The target is epidermal growth factor receptor substrate 15-like 1 from Paramuricea clavata, or possibly one domain of it. The site is a patch of helices and loops, rich in leucine and dotted with polar side chains.

Target sequence: MAVSNTTTSLSQLSSGHSALYDNYWRQADVTGSGQLGAEDAARFLKRSSLSDSVLHEIWKLANPLGKSHLDKQGFYVALRLIANAQNGKEVSLLHIASPGPAPNLGEMKISSAVPPLAGDSMGWLIQVSPIYS

Starting binder, a nanobody numbered sequentially along its chain: QVQLQESGGGLVQPGGSLRLSCAASGSISNFFLVGWYRQAPGKQREPVAISNSGGNAYYAEPVKGRFTISRDNAQNKVYLQMNSLKPEDTAVYYCWLLKQGLIPDSWGQGTQVTVSS

The predicted pose of the binder on its target:
Amino acid sequence: MAVSNTTTSLSQLSSGHSALYDNYWRQADVTGSGQLGAEDAARFLKRSSLSDSVLHEIWKLANPLGKSHLDKQGFYVALRLIANAQNGKEVSLLHIASPGPAPNLGEMKISSAVPPLAGDSMGWLIQVSPIYS
Amino acid sequence: QVQLQESGGGLVQPGGSLRLSCAASGSISNFFLVGWYRQAPGKQREPVAISNSGGNAYYAEPVKGRFTISRDNAQNKVYLQMNSLKPEDTAVYYCWLLKQGLIPDSWGQGTQVTVSS
């Protein structure tokens, strides 16, 4: 089976923070399926503490075909946009190939408690996602 | 690997127009992003315009309203229509692709755009 060379893409997107990006991906993709459903993505990206409106824009940019899921590359695009937004930069694909700061969505949690899925963490996704609207 | 070839540059007076073309050796319908970057003498390469697979386009502030990115999936080409050109648009222009699973690790030679009176 031919395997796409996603490692090069992920390396450029992660901009020198590849271990952090991969750690966040593994936290988000709890089933290991390689496909991150919209509910799980919404919950994880809310950890950024960005507003719902900013997260709506990031989701649209990272998921331009409106799919019900993200693959690892789309998730890395979302993380790049989050890092820019957290550092006061415009949420835009224009700088996605340039060096950039690390995103902050917290550290790996030791799982003795499951974070609650709050309605506010889903509201921004429902407004822009066909599967939830 | 996908090969890219830029063309359509040249010398133009301020206020003039040029259309850049980027020919890809393979299908561009699967590209997550396609776009244009430029590099002026003595400056770092900077983004100009990017189009995602959903058809949305994004532009650097200095070119908004003057430049239009488009793609022709049937001919595997990406275009940059540049109108109302200014001397500060003088640069070598490069096309760039983010393909699912593959990213080129080098830039082509680009196409020179010179805006001079």
């Amino acid at each position: 089976m031919a395997v796409s060379n996603t490692t090069t893409s992920l390396s450029q997107l992660s901009s020198g923070h590849s271990a952090l990006y991969d750690n966040y991906w593994r936290q988000a993709d709890v089933t290991g399926s390689g496909q991150l459903g919209a509910e799980d993505a919404a919950r994880f990206l809310k950890r950024s503490s960005l507003s719902d409106s900013v997260l709506h824009e990031i989701w649209k940019l990272a998921n331009p075909l409106g799919k019900s899921h993200l693959d690892k590359q789309g998730f890395y695009v979302a993380l790049r946009l989050i890092a820019n937004a957290q550092n006061g930069k415009e949420v835009s694909l224009l700088h996605i190939a340039s060096p950039g700061p690390a995103p902050n969505l917290g550290e790996m949690k030791i799982s003795s408690a499951v974070p609650p899925l709050a309605g506010d963490s889903m509201g921004w996704l429902i407004q822009v996602s066909p599967i939830y609207s | 690997q996908v090969q890219l070839q830029e063309s359509g540059g040249g010398l133009v007076q301020p206020g003039g127009s040029l259309r850049l073309s980027c020919a890809a050796s393979g299908s561009i319908s699967n590209f997550f992003l396609v776009g244009w970057y430029r590099q002026a003498p003595g400056k770092q390469r900077e983004p100009v315009a990017i189009s995602n697979s959903g058809g949305n386009a994004y532009y650097a502030e200095p070119v908004k309203g003057r430049f239009t990115i488009s793609r022709d999936n049937a001919q595997n080409k990406v275009y940059l229509q540049m109108n109302s050109l200014k001397p500060e648009d003088t640069a070598v222009y490069y096309c760039w692709l983010l393909k699912q699973g593959l990213i080129p690790d080098s830039w082509g030679q680009g196409t020179q755009v010179t805006v001079s009176s």

Every structure and binding change here was computed by a model that judges predicted interfaces, and none was measured.

The starting nanobody served as the current lead. It could not be placed reliably on the target, so its residues had no dependable contacts. The first variant was L102->I, in CDR3. What this replacement did, basically, was leave predicted binding about as it was. Placement stayed uncertain, and the lead was kept.

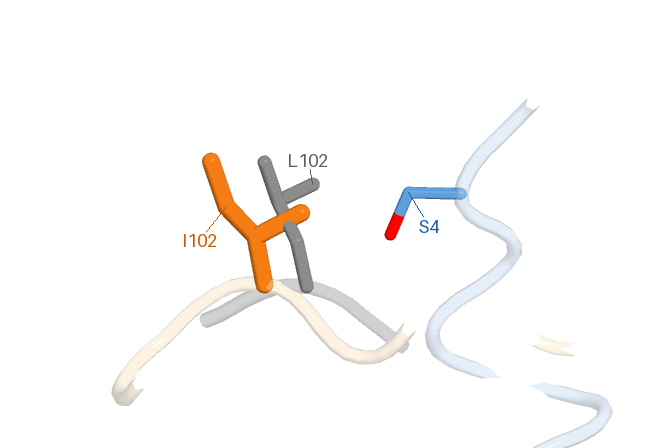
L102->I near target S4, with the old binder overlaid on the new pose (old side chain gray, new orange, target residues blue). In every panel, a dashed line is a polar contact in that particular model; the text goes by what most predictions agree on, which may be fewer bonds.

F32->M + Y59->S replaced aromatic residues in CDR1 and CDR2, neither with a known partner. The binding outlook was likely negative. No trustworthy interface emerged to explain why.

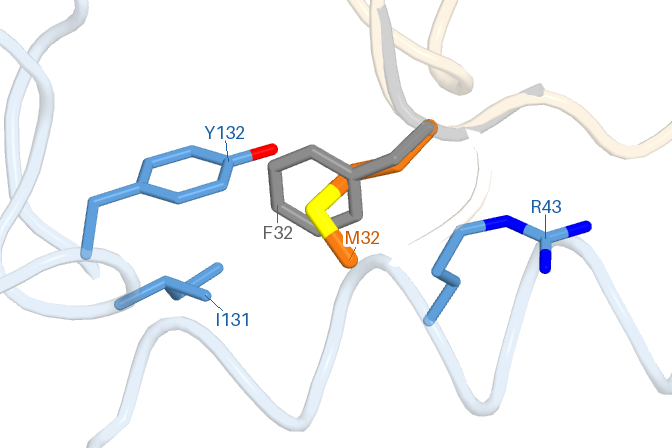
F32->M beside target R43, I131 and Y132, with the old binder overlaid on the new pose.

N52->I + G101->T put branched side chains into CDR2 and CDR3. Against the current lead, the pair was predicted to make a poorer binder, again with no settled position.

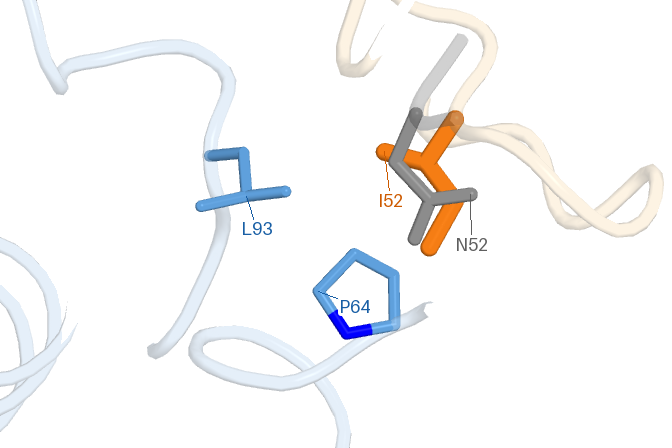
N52->I with target P64 and L93.

Y59->V + G101->Q traded a CDR2 ring for a small hydrophobe and gave the CDR3 glycine a polar side chain. For this variant, binding probably deteriorated. Its contacts remained unknown.

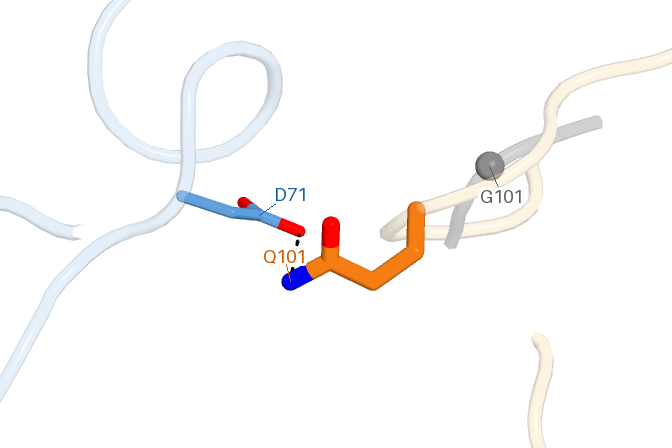
G101->Q near target D71, with the old binder overlaid on the new pose.

G54->H + L102->I added a ring to CDR2 and revisited the isoleucine. The binder bearing both was expected to stick less well than the current lead. Since L102->I alone had been neutral, suspicion fell on the histidine, though no reliable structure showed a cause.

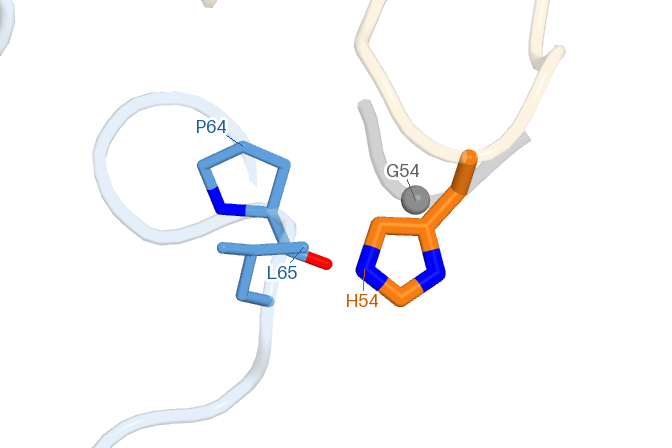
G54->H with target P64 and L65.

N52->W + I103->Q made CDR2 bulkier and CDR3 more polar. In the model, this reduced binding and left the docking unresolved.

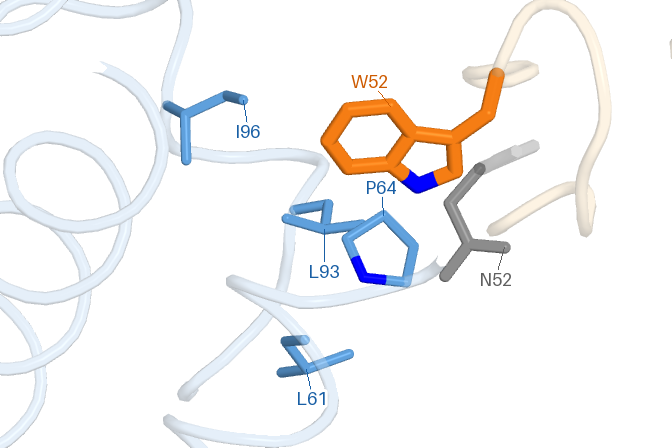
N52->W among target L61, P64, L93 and I96.

N52->Y + A57->T enlarged two CDR2 residues. The outlook for binding was likely negative, and placement was still doubtful. Every larger hydrophobic residue tried at binder position 52 had fared worse, but always alongside another replacement.

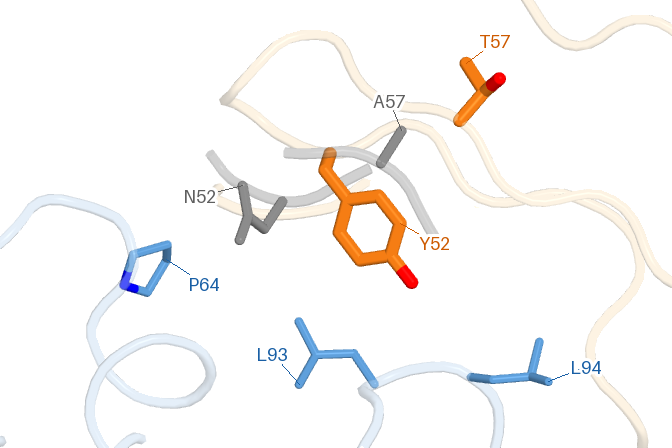
N52->Y + A57->T with target P64, L93 and L94.

I103->T swapped a CDR3 isoleucine, without established contacts, for a smaller, polar branched residue. It was predicted to make a far better binder and became the current lead. The nanobody now had a credible position on the target. T103 itself only grazed target S9, so its contacts did not explain the gain; it may have changed the loop's preferred shape.

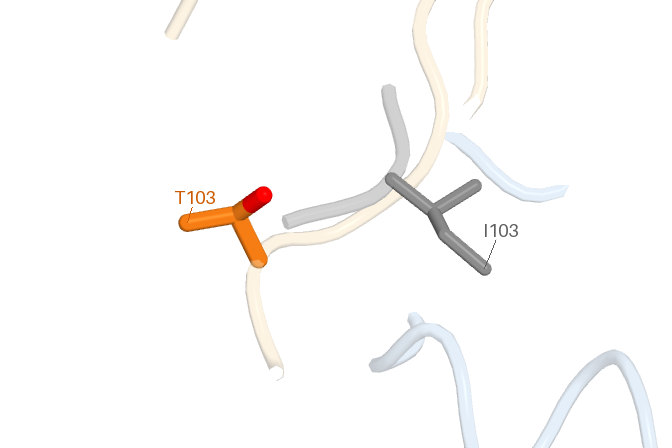
I103->T, with the old binder overlaid on the new pose and no target residue close enough to draw.

G54->V + D105->F replaced a glycine that brushed target P64 and an aspartate that skimmed target T7 and Q12. Predicted binding improved greatly, and both were carried forward. V54 nestled against target P64 and L65, while F105 rested on Q12 and A97 and hydrogen-bonded to Q12 through its backbone. Binder Y37, in the framework, gained bonds to the target backbone at L94 and A97, although binder N52 and N56 lost contacts. Covering more nonpolar surface plausibly helped, but neither replacement could be credited alone.

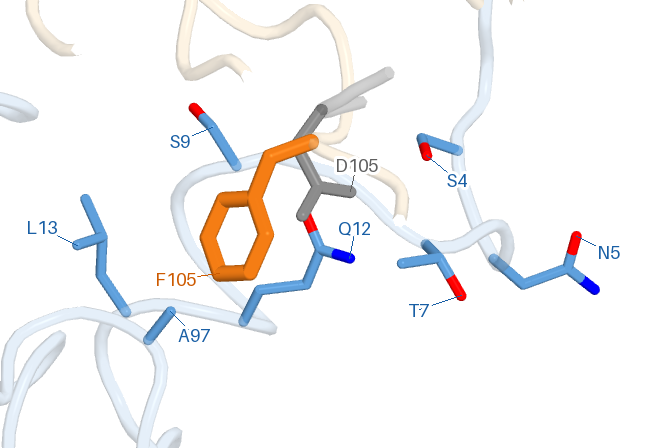
D105->F with target residues including Q12, L13 and A97.

Y58->I + L102->Y altered two residues at the interface. Y58 lay across target L61, L93 and L94, and L102 touched target L10 while sharing a backbone hydrogen bond with S9. This binder was expected to hold less well than the current lead. I58 reached only L94, and Y102 kept L10 but lost the bond. Those losses probably outweighed a new contact between binder L98 and target S9.

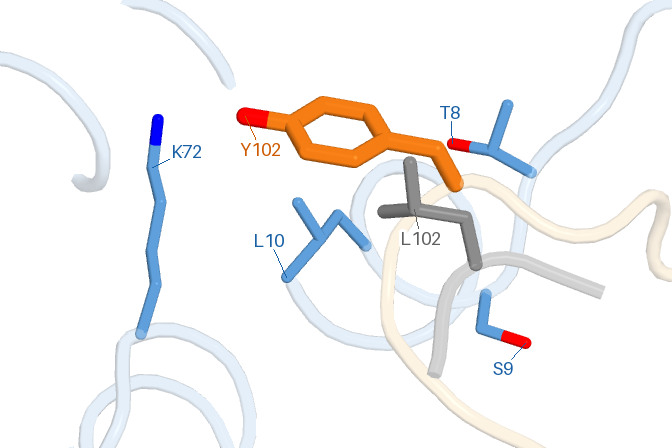
L102->Y with target T8, S9, L10 and K72.

I50->W + T103->S changed an isoleucine seated on target L94 and the threonine that grazed target S9. Together they sharply reduced predicted binding, and the model could no longer place the nanobody with assurance. Tryptophan may have been too bulky beside L94, or serine may have lacked a branch the loop needed.

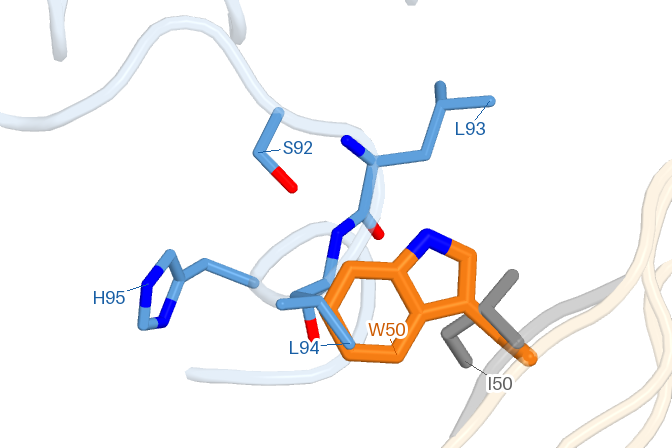
I50->W beside target S92 through H95, with the variant overlaid on the earlier design's pose.

F31->I + P104->S replaced a CDR1 residue with no consistent target contact and a proline lying against target T7 and T8. The binding outlook was likely positive, and this variant became the current lead. I31 still had no steady partner, but S104 hydrogen-bonded to target Q12. Binder G101 and L102 gave up their bonds to target S9, binder F32 traded target A62 for Q73, and binder Y37 bonded to target S98. Removing the proline may have let CDR3 settle differently, though the two replacements were not tested separately.

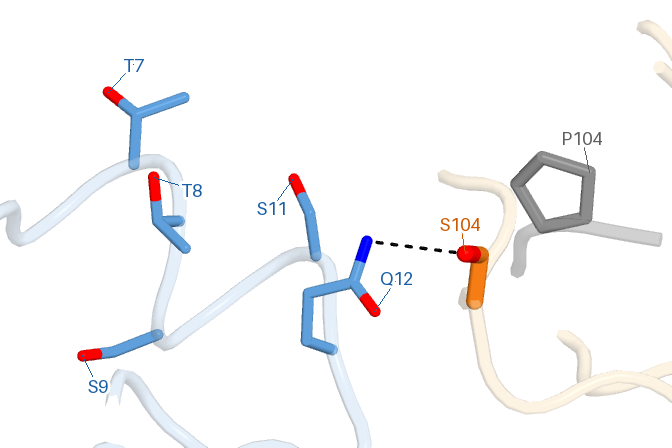
P104->S with target T7, T8, S9, S11 and Q12.

L98->R + Q100->H changed a leucine pressed against target L13 and a glutamine hydrogen-bonded to target Q73. Against the current lead, this was predicted to be a far poorer binder, with no dependable placement. A charge beside a hydrophobic patch was a plausible cause, as was disturbing the bond to Q73.

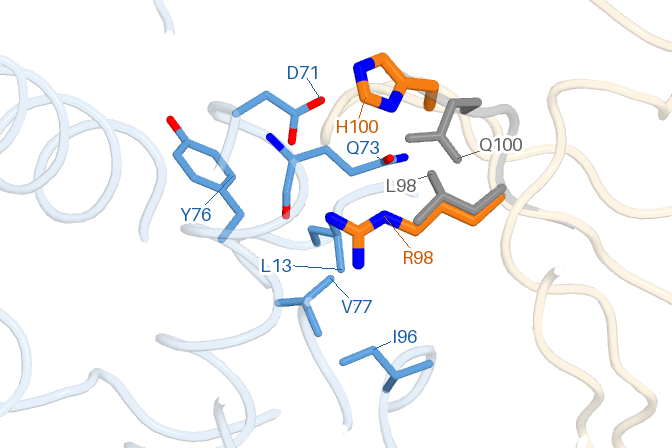
L98->R + Q100->H among target residues including L13, Q73 and V77, with the variant overlaid on the earlier design's pose.

L102->P replaced a residue whose backbone now hydrogen-bonded to target Q73. For this variant, computed binding deteriorated badly. The binder shifted, P102 met target S9 and L10 instead, and binder T103 lost its backbone bond with target L13 and its contacts with L13 and Y76. Proline has no backbone NH and restricts the chain, which probably disrupted this arrangement of the loop.

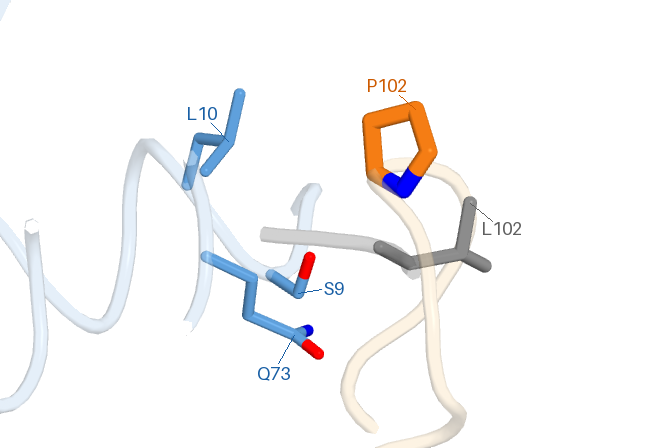
L102->P with target S9, L10 and Q73.

G101->P changed the neighboring residue, also bonded to target Q73 through its backbone. The binder bearing it was predicted to stick less well than the current lead. P101 made only glancing contact with Q73, and the bonds from binder Q100 to Q73 and binder S104 to target Q12 disappeared. The turn probably needed glycine's flexibility or its free NH.

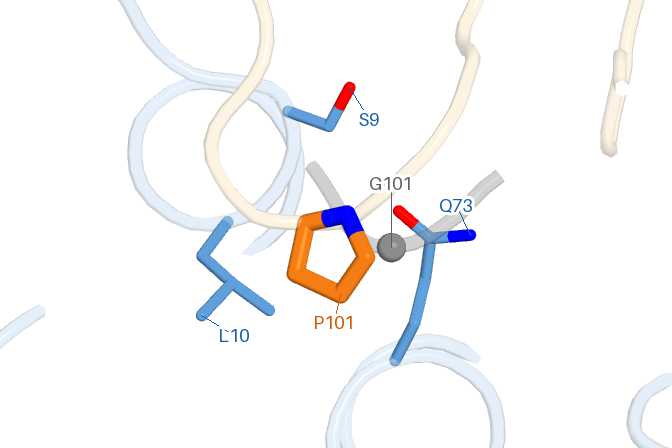
G101->P near target S9, L10 and Q73, with the old binder overlaid on the new pose.

L33->V + Y59->S shrank a leucine resting on target I96 and a tyrosine at the fringe of target L94. This left predicted binding essentially unchanged, so the lead stayed. V33 only just reached I96, and S59 remained marginal. New contacts from binder F32 to target A62 and L93 may have compensated.

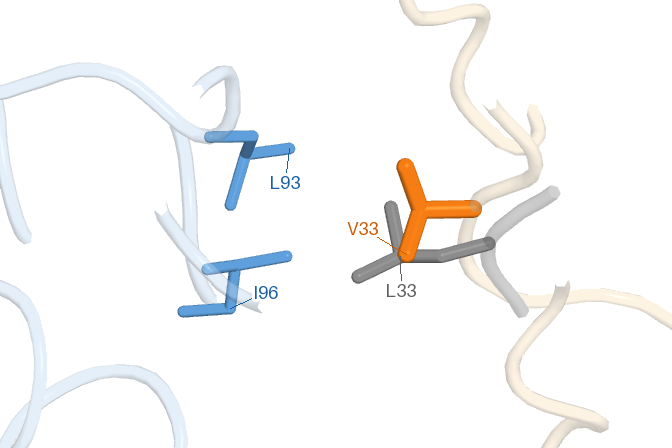
L33->V with target L93 and I96.

L98->F enlarged the binder residue sitting against target L13. The binding outlook was likely negative, and the replacement was dropped. F98 touched more of the target, adding Q73 and V77, but binder Y37 lost its contact and side-chain bond with target S98, and binder V54 left target P64. The ring may have wedged the surfaces apart elsewhere.

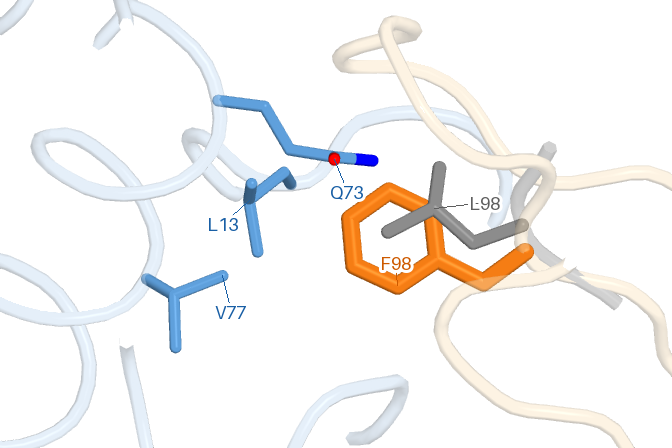
L98->F with target L13, Q73 and V77.

The best design overall carried F31->I + G54->V + I103->T + P104->S + D105->F. It had a confidently modelled interface and was predicted to bind far better than the start.

Final sequence: QVQLQESGGGLVQPGGSLRLSCAASGSISNIFLVGWYRQAPGKQREPVAISNSVGNAYYAEPVKGRFTISRDNAQNKVYLQMNSLKPEDTAVYYCWLLKQGLTSFSWGQGTQVTVSS

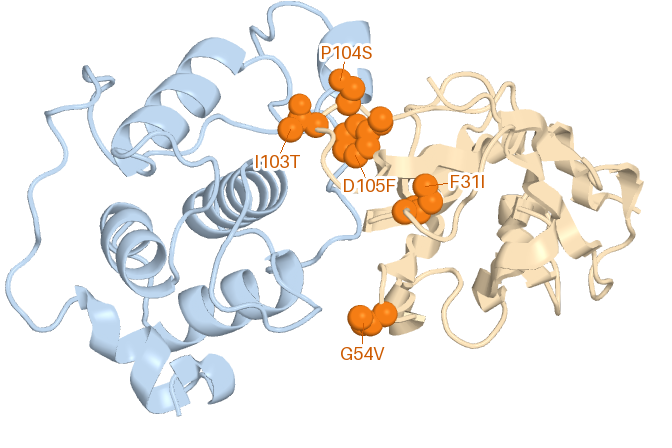
The final complex, with the target pale blue, the binder pale orange and side chains that differ from the start as orange spheres.

For this target, the predictions favored a CDR3 that offered its backbone for hydrogen bonding. Binder residues 99 to 102 gathered around target Q73, using the Q100 side chain and the backbone of the others. T103 and F105 paired with the target backbone at L13 and S11, and S104 bonded to Q12. Threonine at 103 was the only replacement shown to help by itself.

Around that polar network, the predictions favored hydrophobic side chains of fitting size. Binder L98 met target L13, V54 met P64 and L65, and I50 met L93 and L94. Aromatic binder residues covered the rest: F32 on target P64, Q73 and V77, and Y37, W96, F105 and W107 around target A97, with Y37 also bonding to S98. Binder positions 33 and 59 tolerated smaller residues together.

The model disfavored proline at binder positions 101 and 102 and phenylalanine at 98. Arginine at 98, tryptophan at 50 and a smaller residue at 58 also looked risky, though each was tried only as part of a pair.